Designing a Minibinder Against a Fic Family Protein

The chemical problem at this site was to satisfy a surface of mixed character. On this Fic family protein from Prosthecobacter sp., arginine and lysine side chains lay beside exposed leucines and a polar loop, so a binder had to accommodate charge, hydrocarbon and hydrogen-bonding groups together.

Target sequence: MAATDQVGDQVSDQVKALLKCLAKQPLTALACMKKLGLAHRPTFRKNYLQPALDAGLIERTLPDKPNSSLQKYRHSAKP

Starting binder, 92 residues: MSEKAKKLAEIPKKNAMWDAEEKVEDMKKVLSKLSEKELEKAAEEQFKEYEEEFLEVYPEEMSEKERKEMREFMKKNLKPRYIEYIKKKAKQ

This is the structural model for those sequences.
């Protein structure tokens, strides 16, 4: 087994909270932060958003404009 | 502005600048190749998108009058700093 960490079904509590936040509808980053009660945007991006994207658990709704502030996120259609 | 609107205004004071930091970090290679005029236009477009996002997230916390005051606050107090940050950091 290579040294690669294969923890796809082990997600942090922070990522779990983000997934619950997105259960009803796609939301922008700021909307997610509001629902999670977070004020510090770099922490949200580092510990919530990017890990969930990297794990394939959420996806962008505007993939052609990855840096748009109007970007929303939703649960991935394919686990 | 009302006390509620003043409290809400604290959010974009820092959050918009963090957004600008993210844009530079993510797109510096592209932004650094733009002319000064092109870079300013791109920064203005990014700020307009941020403004739209903020007003979409907090619509029920603000009356129509407070929403107009918030737009003016962001335009006067945040937009110039946002644009200058991107213009400066994209070229460093």

Binder helix 1 faced target H40, R41, P42 and R45, while helix 2 lay along target T28, L30, A31 and K34. Both reached the loop spanning target N67 to L70. Below, residues belong to the binder unless marked as the target's, and each variant was built on and compared with the incumbent, the best design up to that point. All structures and outcomes were computed, and none was tested by experiment.

1. The first variant was K23P/E52R/E53N. K23 had hydrogen-bonded to target N67 and S69, E52 had grazed target L70, and E53 had hydrogen-bonded to target T28 and the backbone of target L30. Introducing these mutations sharply decreased predicted affinity, and no reliable binding geometry emerged. Proline may have distorted helix 1, and two acids were lost, but the effects could not be separated.

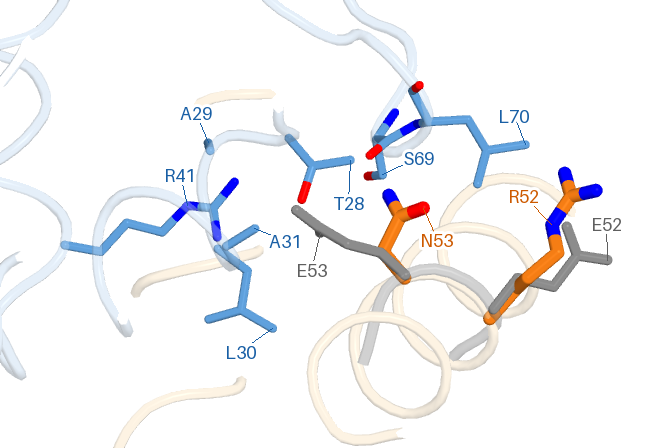
E53N and E52R overlaid on the earlier pose near target T28, L30 and L70, with old side chains gray, new ones orange and target residues blue. The close-ups each come from a single predicted structure, whose polar contacts are dashed; only those that persist from model to model count as bonds in the text.

2. In M27L/Q46N/E56I, M27 had rested against target N67, Q46 had brushed target N67 and S69, and E56 had formed a salt bridge with target K72. According to the model, the combination likely diminished binding. L27 kept its packing, N46 only brushed target S69, and I56 only grazed target L70. The lost salt bridge was a plausible, unproven cause.

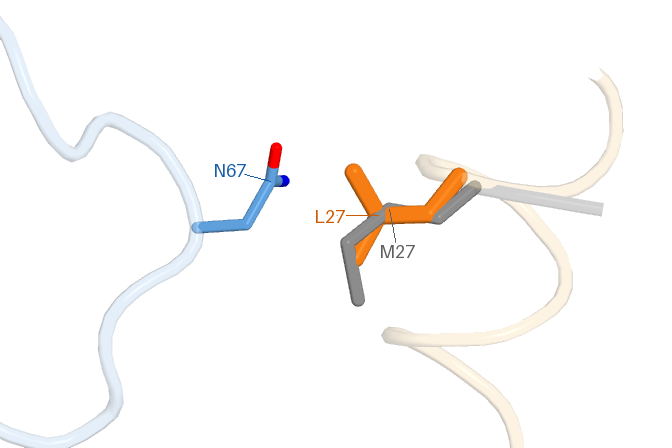
M27L beside target N67.

3. E49D shortened an acid that had hydrogen-bonded to target S68 and the backbone of target S69 while lying against target L70. The mutation weakened predicted binding. D49 still bonded to target S68 and packed against the loop, but the backbone hydrogen bond was gone, probably because aspartate fell one methylene short.

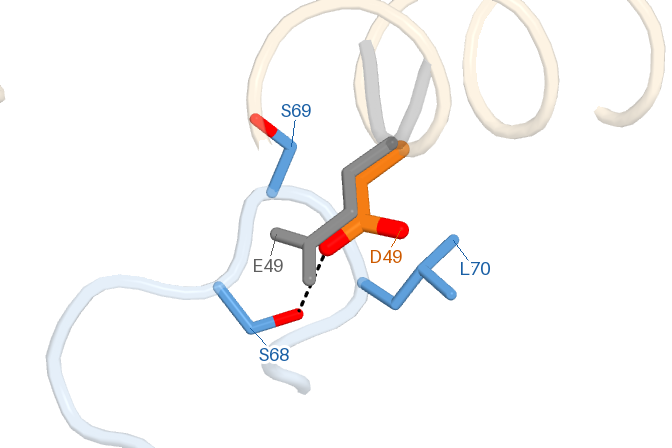
E49D beside target S68, S69 and L70.

4. E49Q exchanged the same loop-binding carboxylate for an amide of similar length. As long as it was included, the binder was expected to fall far below the incumbent. The model could not settle on a placement. Together with E49D, this suggested that the loop needed both the reach of glutamate and its charged, strongly accepting oxygens.

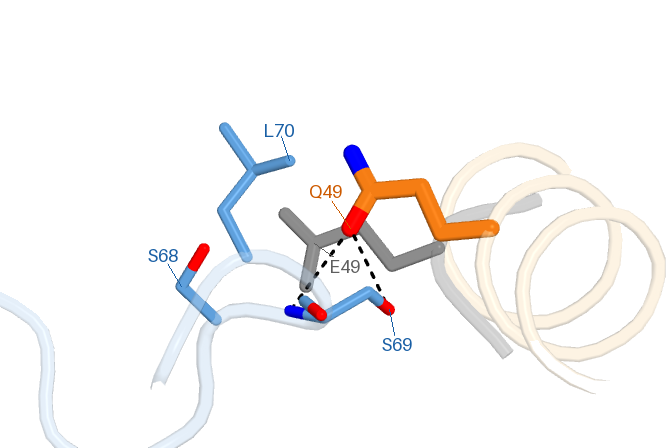
E49Q with target S68, S69 and L70.

5. E53D shortened the acid that had touched target T28 and L30, hydrogen-bonding to the former and to the latter's backbone. Here, predicted binding improved, and the variant became the incumbent. D53 kept the packing and the bond to target T28 but lost the backbone bond, while E22 gained a salt bridge to target R45. That bridge may have helped, though the local contacts offered no explanation.

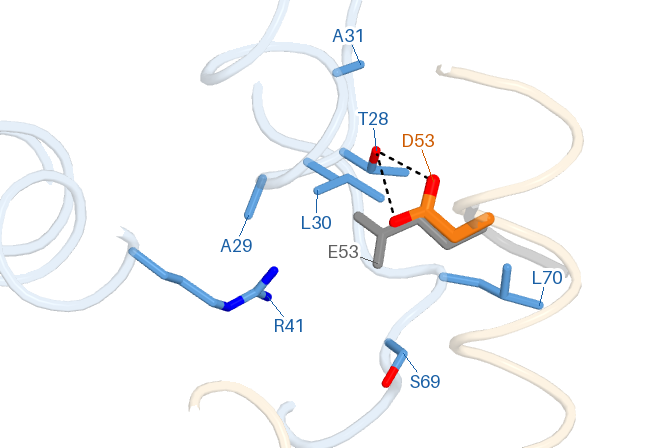
E53D near target T28, L30 and R41.

6. Y50V replaced a large aromatic residue that had made only glancing contact with target L30, R41 and S69. With it in place, the target was predicted to be engaged better than by the incumbent, and V50 was carried forward. Valine merely brushed target S69, and the new bridge from E22 to target R45 disappeared. Removing poorly used bulk perhaps let the neighbours settle, but no added contact accounted for the gain.

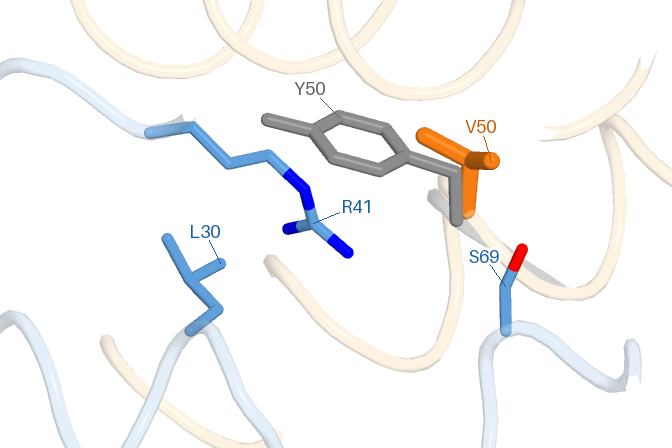
Y50V near target L30, R41 and S69.

7. Next came W18E/Y58F/P59K. W18 had lain across target H40, R41 and P42, Y58 had pressed against target L30 and K34, and P59 had made no lasting target contact. Introducing the trio increased predicted affinity, and all three were retained. E18 hydrogen-bonded to the backbone of target R41, and K14 gained a bond to the backbone of target A39. F58 preserved the packing, and K59 stayed clear of the target. Added hydrogen bonds or removal of a helix proline could have helped, but no mutation could be credited alone.

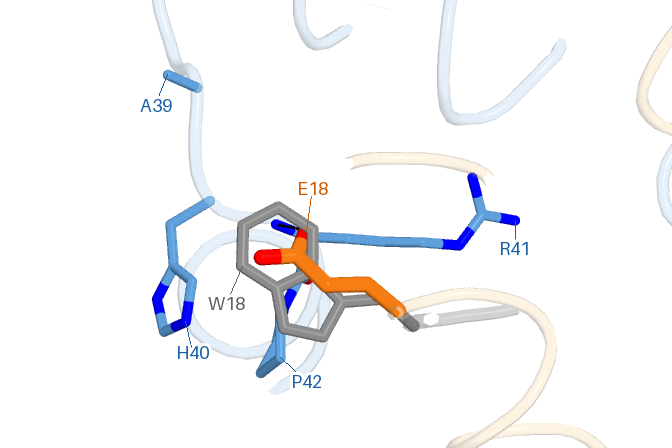
W18E beside target H40, R41 and P42.

8. K23H/D26V/V57D altered three interface positions. K23 had bonded to target N67 and S69, despite lying near the like charge of target R41. D26 had paired with target R45, and V57 had nestled against target L30, A31 and K34. From what the model indicated, the set likely diminished binding greatly, leaving no dependable pose. Losing a salt bridge and pushing a carboxylate against hydrocarbon were both plausible penalties.

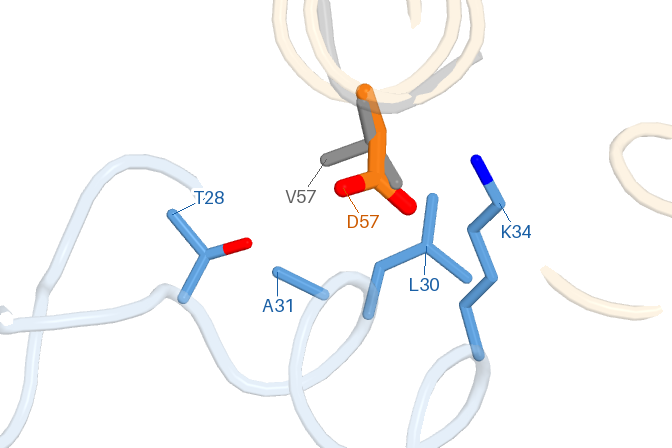
V57D overlaid on the earlier pose near target L30, A31 and K34.

9. E18Y put a ring where glutamate had touched target R41 and P42 and bonded to the former's backbone. It left predicted binding essentially unchanged, so E18 stayed. Y18 covered target H40, R41 and P42, much as tryptophan had, while the bond from K14 to target A39 and the bridge from D19 to target R41 vanished. Aromatic packing apparently compensated for these polar contacts.

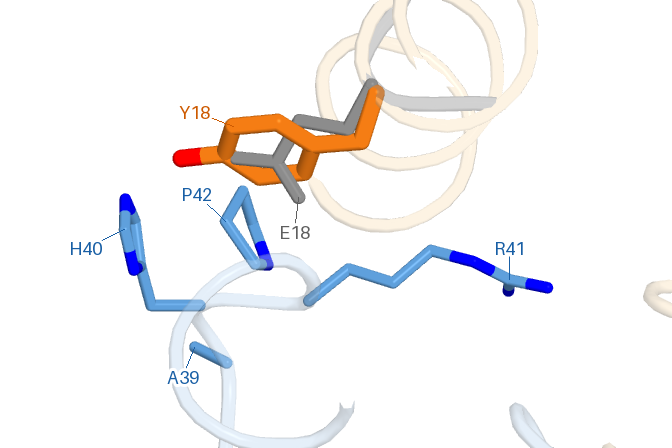
E18Y beside target H40, R41 and P42.

10. E49D/E52D/E61Q changed three glutamates. E49 had bonded to target S68 and S69, E52 had leaned on target L70, and E61 had paired with target K34. With these included, the binder was expected to underperform the incumbent badly, and its placement became uncertain. E49D had already been costly alone, and shortening E52 or neutralizing E61 may have compounded the damage.

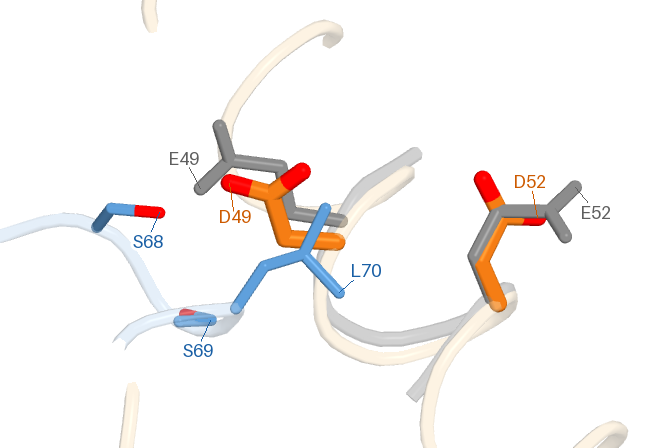
E49D and E52D overlaid on the earlier pose near target S68, S69 and L70.

11. D53E restored the original glutamate where aspartate had bonded to target T28 and packed against target L30. In this case, predicted binding was about the same, and D53 remained. E53 regained the backbone bond to target L30 and added a salt bridge to target R41, while K23 stopped packing against target N67. The earlier advantage of aspartate therefore seemed to depend on the surrounding sequence.

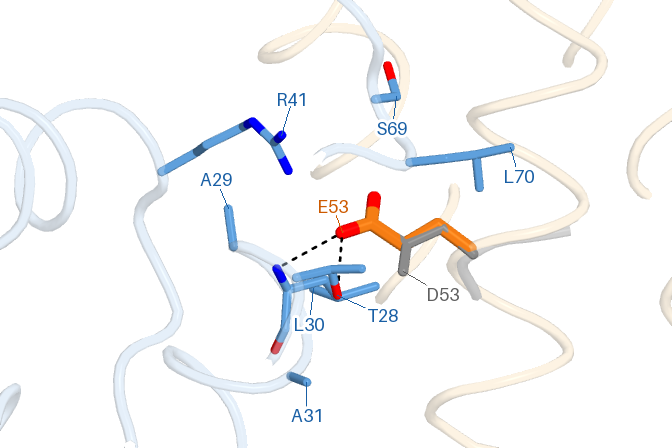
D53E near target T28, L30 and R41.

12. S32G removed a helix 1 side chain that had no persistent contact with the target. With glycine in place, the modelled binder engaged the target about as well as the incumbent, and the mutation was not adopted. G32 made no steady contact either. Glycine generally destabilizes helices, but any such cost went unseen here.

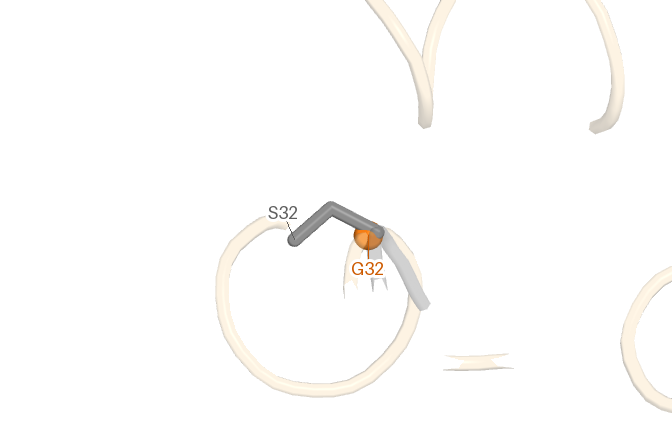
S32G, with no target residue close enough to be drawn.

13. F58L substituted a branched aliphatic side chain for the ring lying against target L30 and K34. Introducing it greatly decreased predicted affinity, and no convincing complex formed. Hydrophobicity alone was evidently insufficient. Since tyrosine and phenylalanine had both served, this patch probably needed the breadth of an aromatic ring.

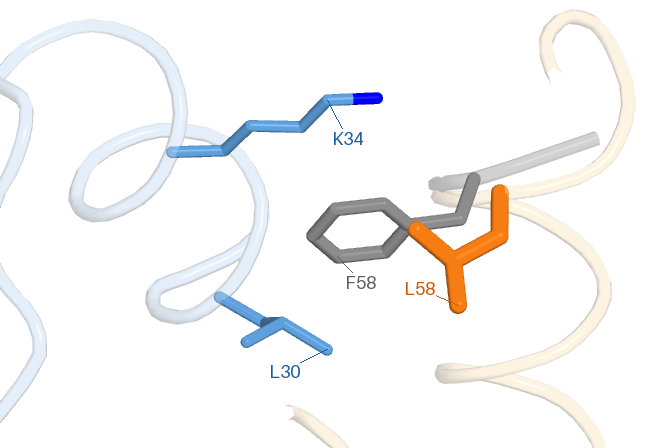
F58L beside target L30 and K34.

14. D19I replaced an acid that had paired with target R41 and hydrogen-bonded to target S69. By the model's account, it likely had little effect on binding, and D19 was kept. I19 packed against target R41, while N15 lost its hydrogen bond to that arginine. Packing may have substituted for charge, particularly with E22 still supplying a salt bridge.

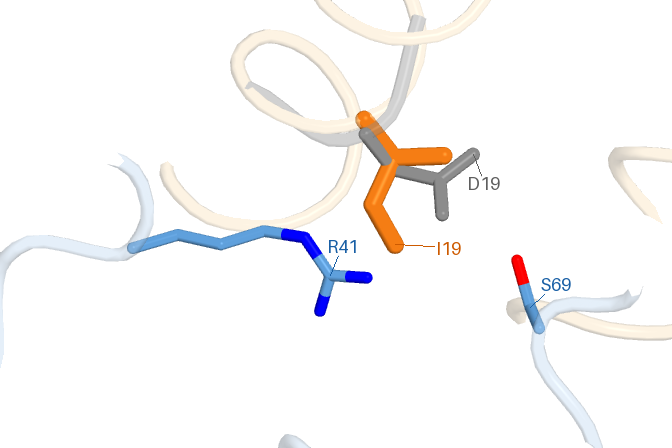
D19I beside target R41 and S69.

15. E61D shortened the acid that had both packed against and paired with target K34. It left predicted binding roughly unchanged, and the incumbent stood. D61 lost the packing but held the salt bridge, presumably because a flexible lysine could meet an acid of either length.

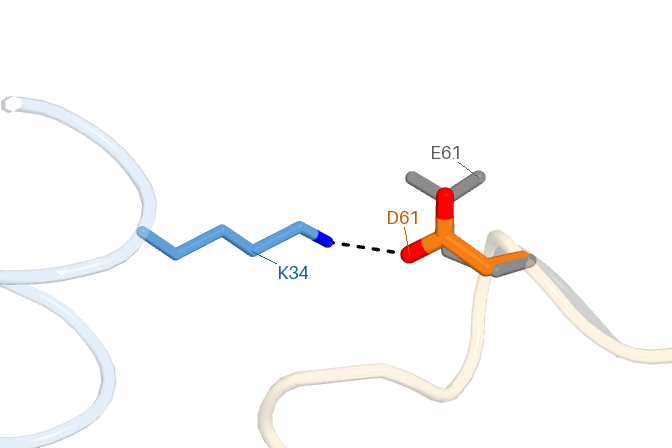
E61D beside target K34.

16. In V50A/F58Y/K79A, V50 had grazed target S69, F58 had covered target L30 and K34, and K79, in helix 3, had made no regular target contact. With all three included, the binder was expected to underperform the incumbent. A50 and Y58 kept their predecessors' contacts, while D19 lost its bond to target S69 and D26 gained one to target N67. These small shifts did not explain the decline or identify its source.

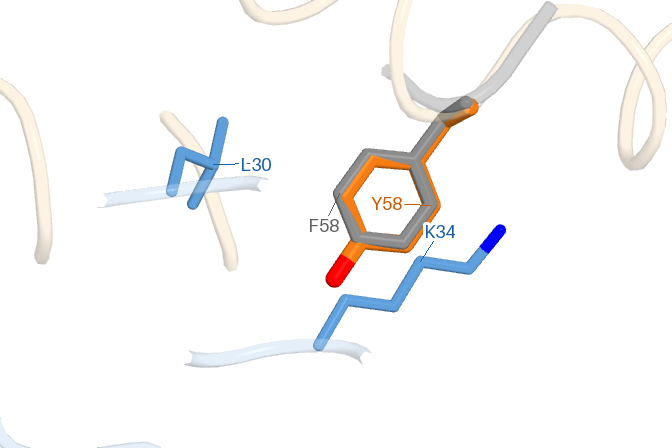
F58Y beside target L30 and K34.

17. N15R/D19R/F58E changed both contacting helices. N15 had hydrogen-bonded to target R41, D19 had formed a salt bridge with it, and F58 had packed against target L30 and K34. Predicted binding suffered severely, with no trustworthy pose. The new arginines may have repelled target R41, although F58L suggested that losing the ring could have been enough.

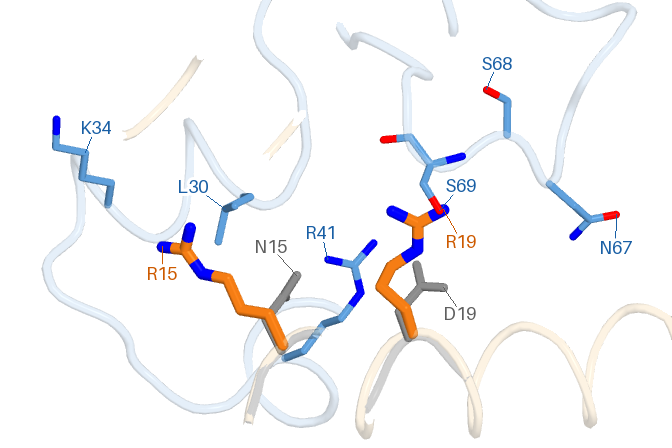
N15R and D19R overlaid on the earlier pose near target R41, N67 and S69.

18. In E22D/E25R/D53N, E22 had paired with target R41 and rested against target R45, E25 had skimmed target R45, and D53 had bonded to target T28. With these mutations in place, predicted engagement was far worse than the incumbent's, and the model found no credible arrangement. Less negative charge beside the target's arginines was a possible cause. Both variants containing N53 had fared badly, but neither isolated it.

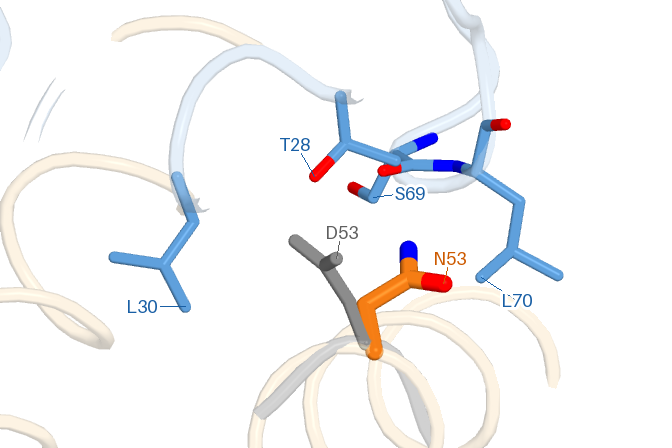
D53N overlaid on the earlier pose near target T28, L30, S69 and L70.

The best design overall was variant 7, carrying W18E/Y50V/E53D/Y58F/P59K. It was predicted to bind far better than the starting design, with a confidently modelled interface.

Final binder: MSEKAKKLAEIPKKNAMEDAEEKVEDMKKVLSKLSEKELEKAAEEQFKEVEEDFLEVFKEEMSEKERKEMREFMKKNLKPRYIEYIKKKAKQ

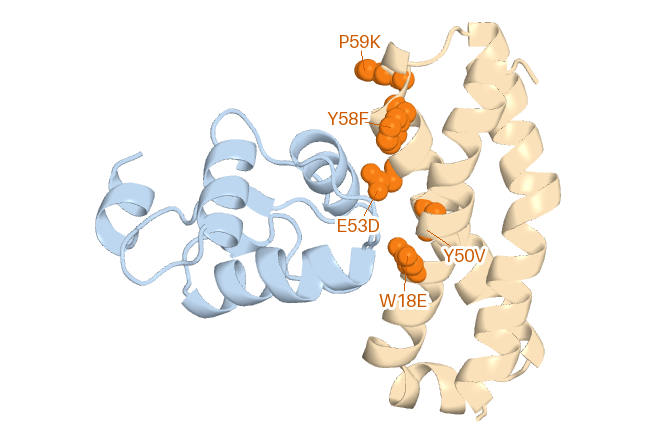
The final complex, with the target pale blue, the binder pale orange and side chains differing from the start shown as orange spheres.

The predictions favored two features most clearly: glutamate at position 49, reaching target S68 and the backbone of target S69, and an aromatic ring at 58, against target L30 and K34. F54 and V57 completed that hydrophobic contact. The preferred designs also placed E22 and D26 opposite target R41 and R45, and K23 against target N67 and S69, although these three were changed only in combinations. Either acid served at 53, by target T28, and at 61, by target K34. Valine outperformed tyrosine at 50, while positions 18 and 19 accepted acidic or packing side chains. The predictions argued against shortening or neutralizing E49 and against giving up the ring at 58. More tentatively, they disfavored proline at 23, a charge at 57 and added positive charge facing the target's arginines.